The starting design was a nanobody that sat against a largely helical patch of the conjugal transfer protein TrbM from Enterobacterales, touching it with all three CDR loops.

Target sequence: MKKTAIAAALLCLTATTMPAMADDNVDSGDPCTVFLCMAGKVMGESPSECNGAVKKFFSINAFKKKHRFNPGKTFDMRQEFLGQCASADPATVSKILSKFGKIRG

Starting nanobody sequence: EVQLVESGGGLVQPGRSLTLSCAASGSTYVADKMGWYRQAPGKQRELVAAIQLGSTDYADSVKGRFTISRDNAKNSIYLQMNSLRPEDTALYYCARTKFGRPDFVYWGQGTQVTVSS

Residues are numbered sequentially along each chain, without an antibody numbering scheme. In CDR1, Y29 lay against target G40, E45 and P47 and hydrogen-bonded to the backbone of target L36 and C37. Its neighbor V30 touched target G40, M43 and E45, with a backbone hydrogen bond to E45. In CDR2, L53 rested on target F35 and A39. In CDR3, F99 met target V26, C37, E49 and C50, while R101 formed a salt bridge with target D24. All structures, and all verdicts on whether binding rose, fell or held steady, came from computation rather than measurement.

The first step, Y29L, put a branched aliphatic side chain in place of the tyrosine lying against target G40, E45 and P47. The variant was predicted to bind worse than the starting design. It could not be placed reliably on the target, so no contacts explained the result, although leucine may have been a poor substitute for a flat ring.

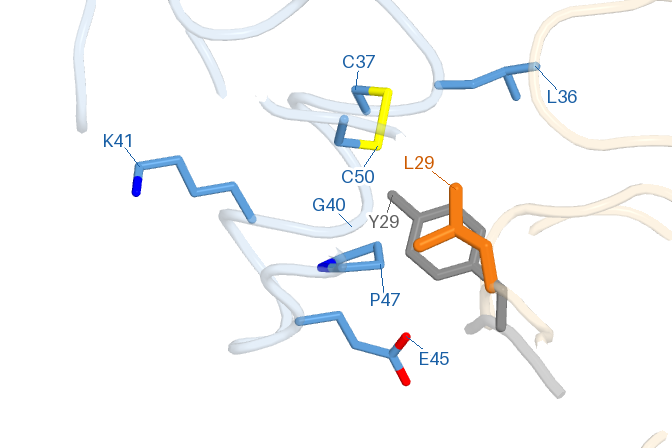
Y29L is shown with the old side chain in gray, the new one in orange, and target residues including L36, G40, E45 and P47 in blue. Each close-up shows one of several predicted models, with close polar atoms joined by dashes; some don't hold up in repeat predictions, and the text doesn't count them.

Y29H replaced the same tyrosine, and its hydroxyl directed at the target backbone, with a smaller polar ring. This design underperformed the starting one in silico, and its position on the target was also uncertain. A ring alone was apparently insufficient.

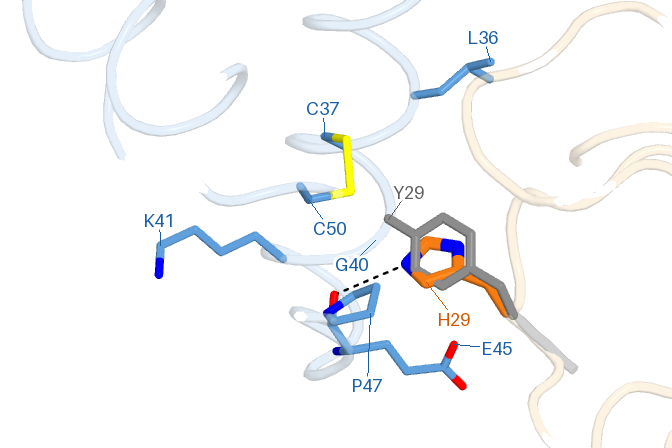
Y29H is shown near target L36, C37, G40, E45 and P47.

Y29F removed only the hydroxyl that bonded to the backbone of target L36 and C37. Predicted binding was far better, and this became the best design so far. The nanobody shifted, with F29 keeping target G40, E45 and P47 and also packing against L36 and C50, while binder R101 lost its salt bridge. The site probably suited a wholly nonpolar ring, which could settle without having to satisfy a buried hydroxyl. Polar contacts seen in a model were therefore not necessarily worth keeping.

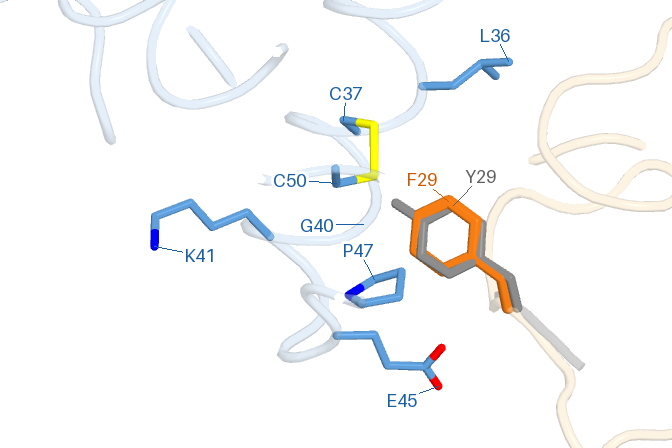
Y29F is shown among target L36, G40, E45, P47 and C50.

With F29 carried forward, S55T added a methyl group to a CDR2 serine that only grazed target D89. Predicted binding was essentially unchanged, and the substitution was not kept. T55 formed a hydrogen bond to D89, but such a bond may gain little when both partners could otherwise bond to water.

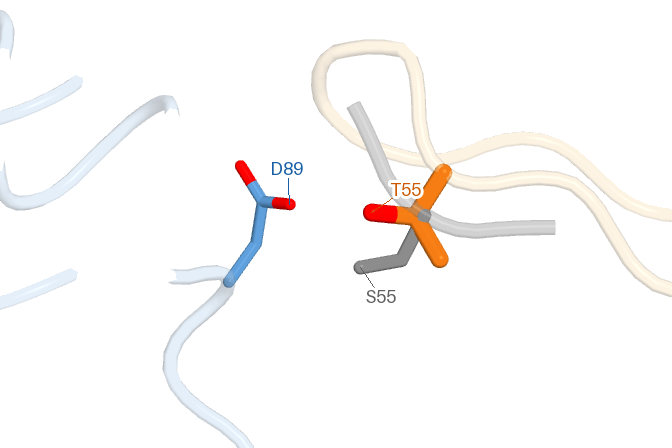
S55T is shown beside target D89.

The next step, S55T/T97S, changed that serine near target D89 together with a CDR3 threonine that had no consistent target contact. The pair performed about as well in silico as the best design so far and was set aside. Here T55 merely brushed target S87 and D89, S97 made no steady contact, and binder F29 lost its packing against target L36. The hydrogen bond from T55 thus seemed easily lost.

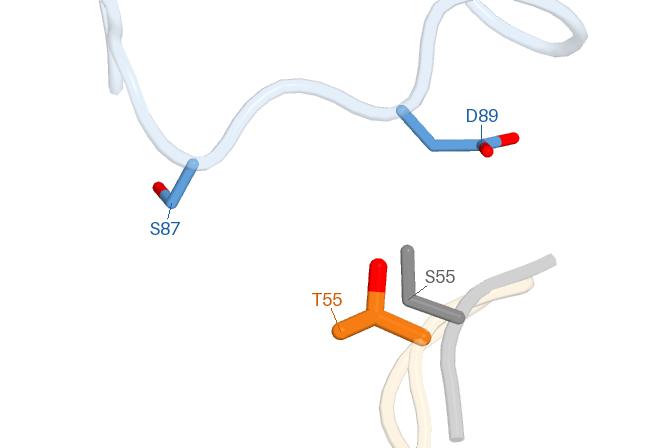
S55T is shown with target S87 and D89.

S55T/G100L paired the same change near target D89 with replacement of a CDR3 glycine that had no regular partner on the target. This variant outperformed the Y29F design in silico and became the best design so far. L100 packed against target V26, L36 and C37, and T55 both touched and hydrogen-bonded to target D89. Meanwhile, binder F29 gave up target C50, and binder F99 gave up target V26. Since S55T alone had been neutral, the gain probably came from leucine covering a hydrophobic patch that glycine could not reach. Both substitutions were carried forward with Y29F.

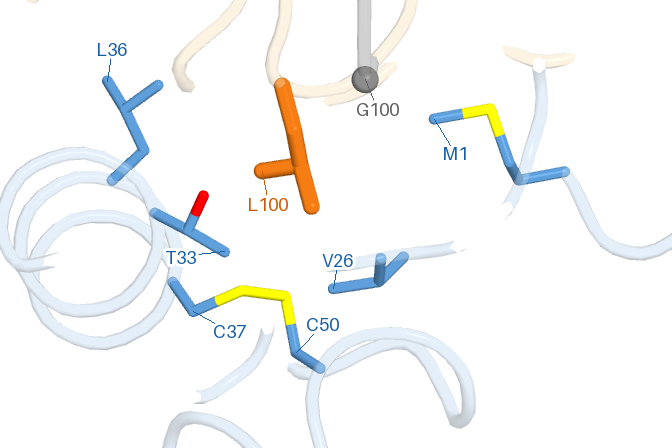
G100L is shown with target V26, T33, L36, C37 and C50.

V30L/F99L altered two contact residues. V30 now lay against target M43 and E45, with its backbone bonded to E45, and F99 lay against target P47, E49 and C50. The variant was predicted to bind far worse, and no dependable model of the complex emerged. Either extra bulk at position 30 or loss of the ring at 99 could have been responsible.

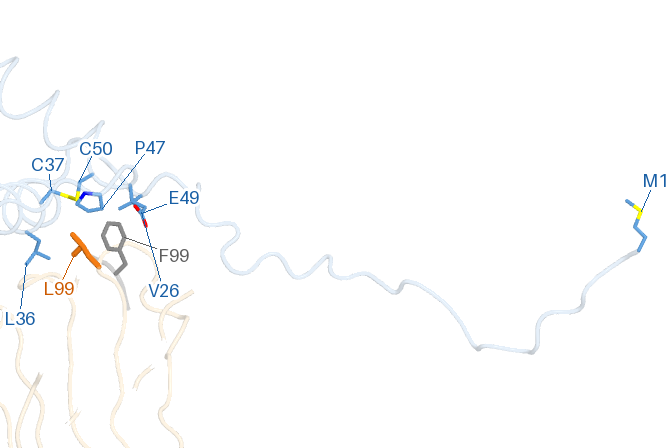
F99L is shown near target residues including P47, E49 and C50.

T55S/F99L removed the methyl group from the threonine bonded to target D89 and the ring resting on target P47, E49 and C50. It underperformed by a wide margin in silico. The nanobody adopted a different pose, in which S55 had no stable contact and L99 touched only target L36. Serine and threonine had been interchangeable at position 55 earlier, so suspicion fell on F99L, although it was not tested alone.

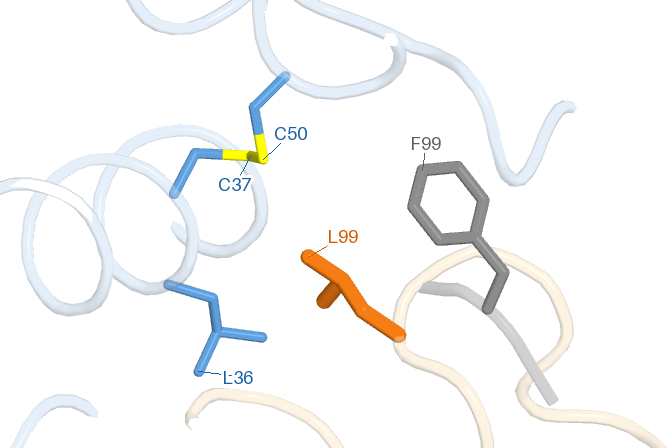
F99L is shown with target L36, C37 and C50, with the earlier binder superimposed on the variant's pose.

F99H exchanged the phenyl ring over target P47, E49 and C50 for an imidazole. Predicted binding stayed about level, and F99 was retained. H99 kept only P47, but binder F29, L53 and L100 picked up target C50, M43 and E49, respectively, while binder T55 lost its hydrogen bond. Set beside the leucine variants, this suggested that a flat ring mattered more at position 99 than hydrophobicity did.

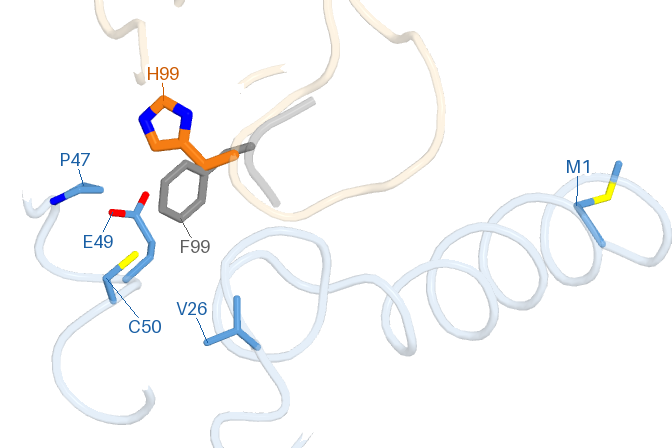
F99H is shown with target V26, P47, E49 and C50.

K98Q removed the positive charge from a CDR3 residue with no persistent target contact. The design was predicted to bind far worse. Q98 made no steady contact either, but neighboring F99 moved from target P47 and E49 to L36 and C37. Binder F29 gained target C50, and binder T55 lost its bond to target D89. The lysine may have helped shape the loop or complemented the acidic target surface from a distance, since direct contacts did not account for its value.

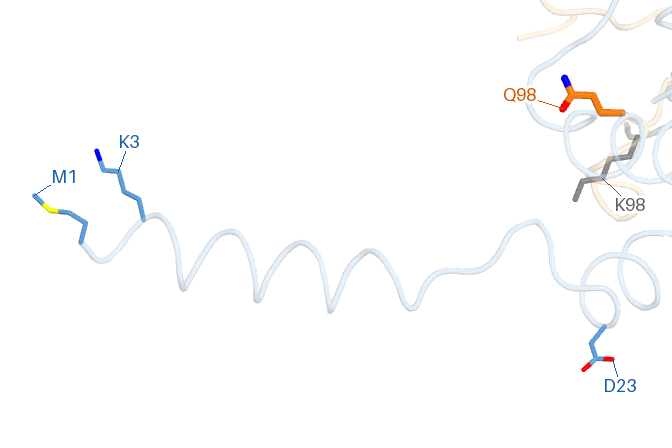
K98Q is shown with target M1, K3 and D23.

In F29K/L100F, lysine replaced the ring packed against target L36, G40, E45 and P47, and phenylalanine replaced the leucine on target V26, L36 and C37. The combination greatly underperformed in silico. K29 kept only E45 and P47, while F100 touched target V26 and T33, so neither covered L36. A charge in a nonpolar site and an ill-fitting ring were both plausible causes, and this step could not separate them.

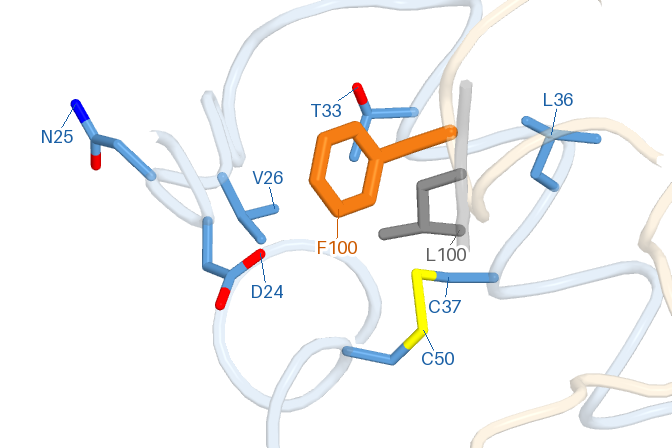
L100F is shown near target V26, T33, L36 and C37.

F29Y/F99E returned the hydroxyl to the ring beside target L36 and put an acid in place of the ring on target P47, E49 and C50. Predicted binding was much worse. In a shifted pose, Y29 bonded to the L36 backbone and lay on target G40, E45 and P47, while E99 scarcely reached L36. Binder A31 and L100 both lost their packing on L36, and L100 also lost target V26. The hydroxyl may have displaced the loops, and the glutamate may have been repelled by target E49.

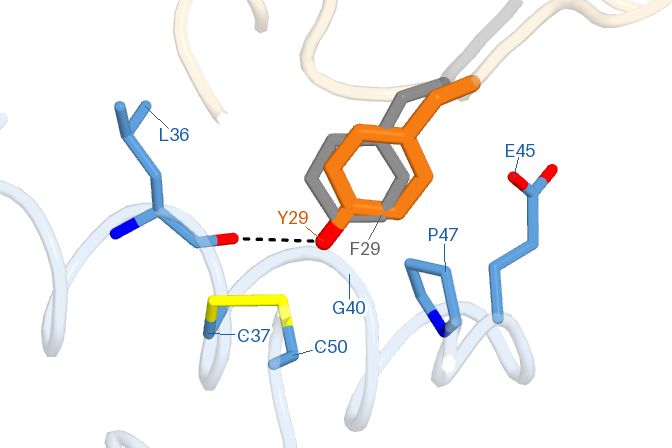
F29Y is shown among target L36, C37, G40, E45 and P47.

F29W/V30L enlarged two CDR1 residues, the ring between target L36, G40, E45 and P47 and the valine on target M43 and E45. The variant was predicted to bind far worse, despite a plausible set of contacts. W29 touched target L36, C37, G40 and E45 and hydrogen-bonded to E45, but lost P47. L30 preserved the valine's contacts, binder L53 gained target M43, and binder A31 lost target L36. The larger pair probably fitted less snugly, though neither substitution could be blamed individually.

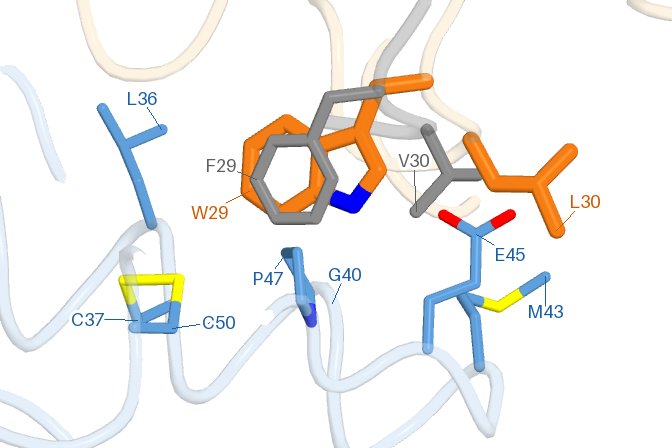
F29W and V30L are shown with target L36, G40, M43, E45 and P47.

F29Y/F99L changed both phenylalanines that touched target P47, the first also lying against target L36, G40 and E45 and the second against E49 and C50. In silico, it heavily underperformed the best design so far. No trustworthy pose was available to explain why, but each substitution had already appeared in poorly performing pairs.

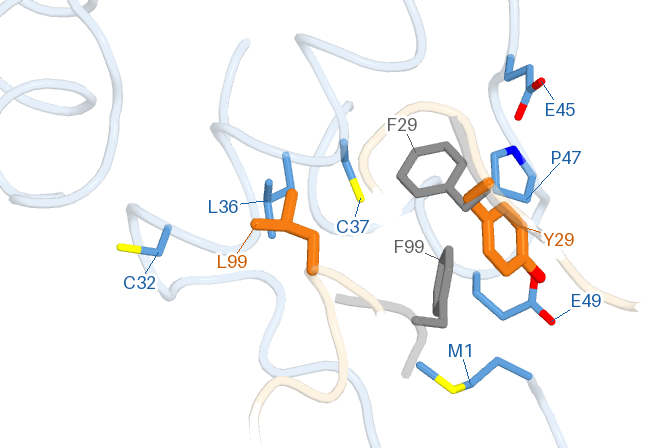
F29Y and F99L are shown near target L36, C37, E45, P47 and E49, with the variant overlaid on the earlier design's pose.

T28R/F29Y put arginine in place of a threonine that lightly touched target E45 and added the hydroxyl to the ring packed on target L36. This design was predicted to bind much worse. R28 still only skimmed E45, and Y29 again bonded to the L36 backbone while lying on target G40, E45 and P47. As the pose shifted, binder A31 lost L36, binder L53 traded target F35 for M43, and binder T55 moved its hydrogen bond from target D89 to T92. The result agreed with the earlier preference for phenylalanine over tyrosine, although arginine may have contributed.

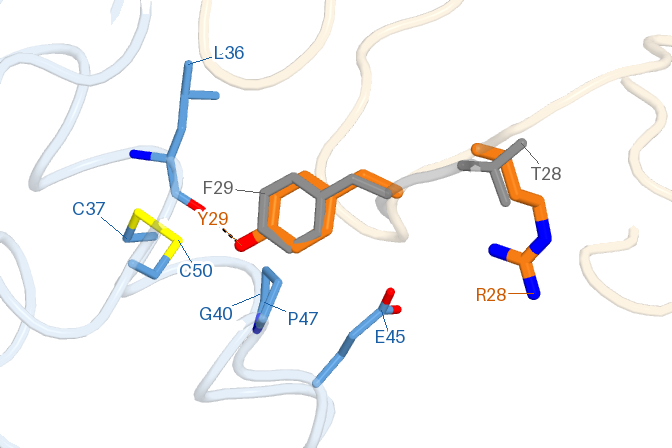
T28R and F29Y are shown with target L36, C37, G40, E45 and P47.

D32A/T55S removed a CDR1 carboxylate that had no lasting target contact and trimmed the threonine bonded to target D89. The variant underperformed sharply in silico. Neither new residue engaged the target steadily, and binder Q52 came to rest on target L36. These contacts did little to explain so large a loss. Given the earlier tolerance of serine at position 55, D32 may have supported the loop structure, but its effect was not isolated.

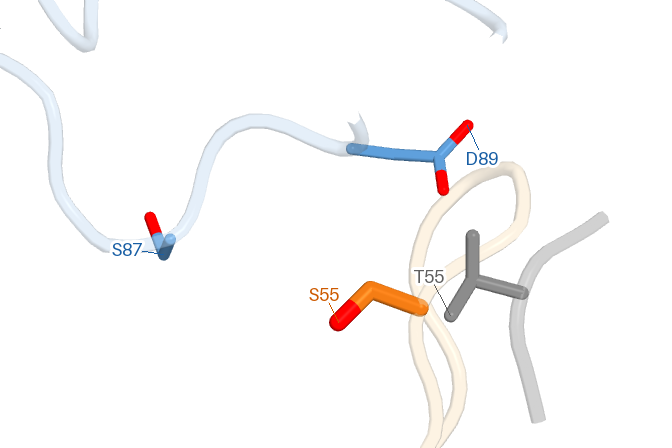
T55S is shown beside target S87 and D89.

The best design overall was Y29F/S55T/G100L, which had a confidently modelled interface and was predicted to bind far better than the starting nanobody.

Final sequence: EVQLVESGGGLVQPGRSLTLSCAASGSTFVADKMGWYRQAPGKQRELVAAIQLGTTDYADSVKGRFTISRDNAKNSIYLQMNSLRPEDTALYYCARTKFLRPDFVYWGQGTQVTVSS

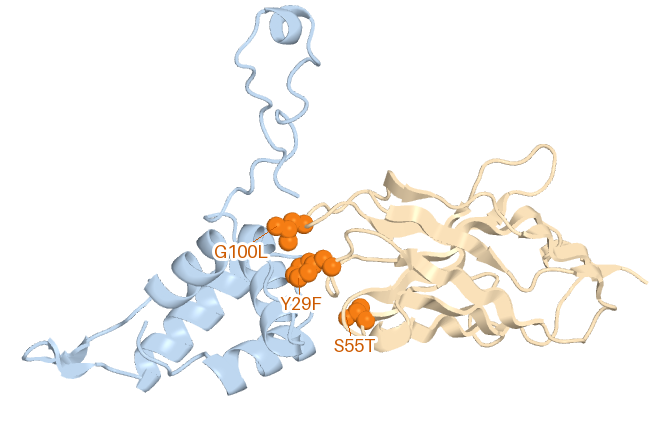
The whole final complex is shown with the target in pale blue, the nanobody in pale orange, and the side chains that differ from the start as orange spheres.

The predictions favored a binder that covered the surface around target L36 and P47 with well-fitted, mostly nonpolar side chains. The clearest preference was for phenylalanine at binder position 29, followed by leucine at 100 to cover target V26, L36 and C37. Position 99 appeared to need a flat ring against target P47, with phenylalanine and histidine performing alike. Binder V30 on target M43 and E45, A31 on target L36, and L53 on target F35 and A39 completed the packing, with backbone hydrogen bonds from V30 to target E45 and from L53 to target T92. Threonine at 55 could bond to target D89 but brought no predicted gain alone.

The predictions disfavored tyrosine, histidine and leucine at binder position 29. On the weaker evidence of paired substitutions, they also argued against lysine or tryptophan there, leucine at 30, leucine or glutamate at 99, and phenylalanine at 100. They favored keeping binder K98, and probably D32, even though neither steadily touched the target. Added hydrogen bonds were a poor guide to predicted improvement, which came instead with new nonpolar packing around target L36.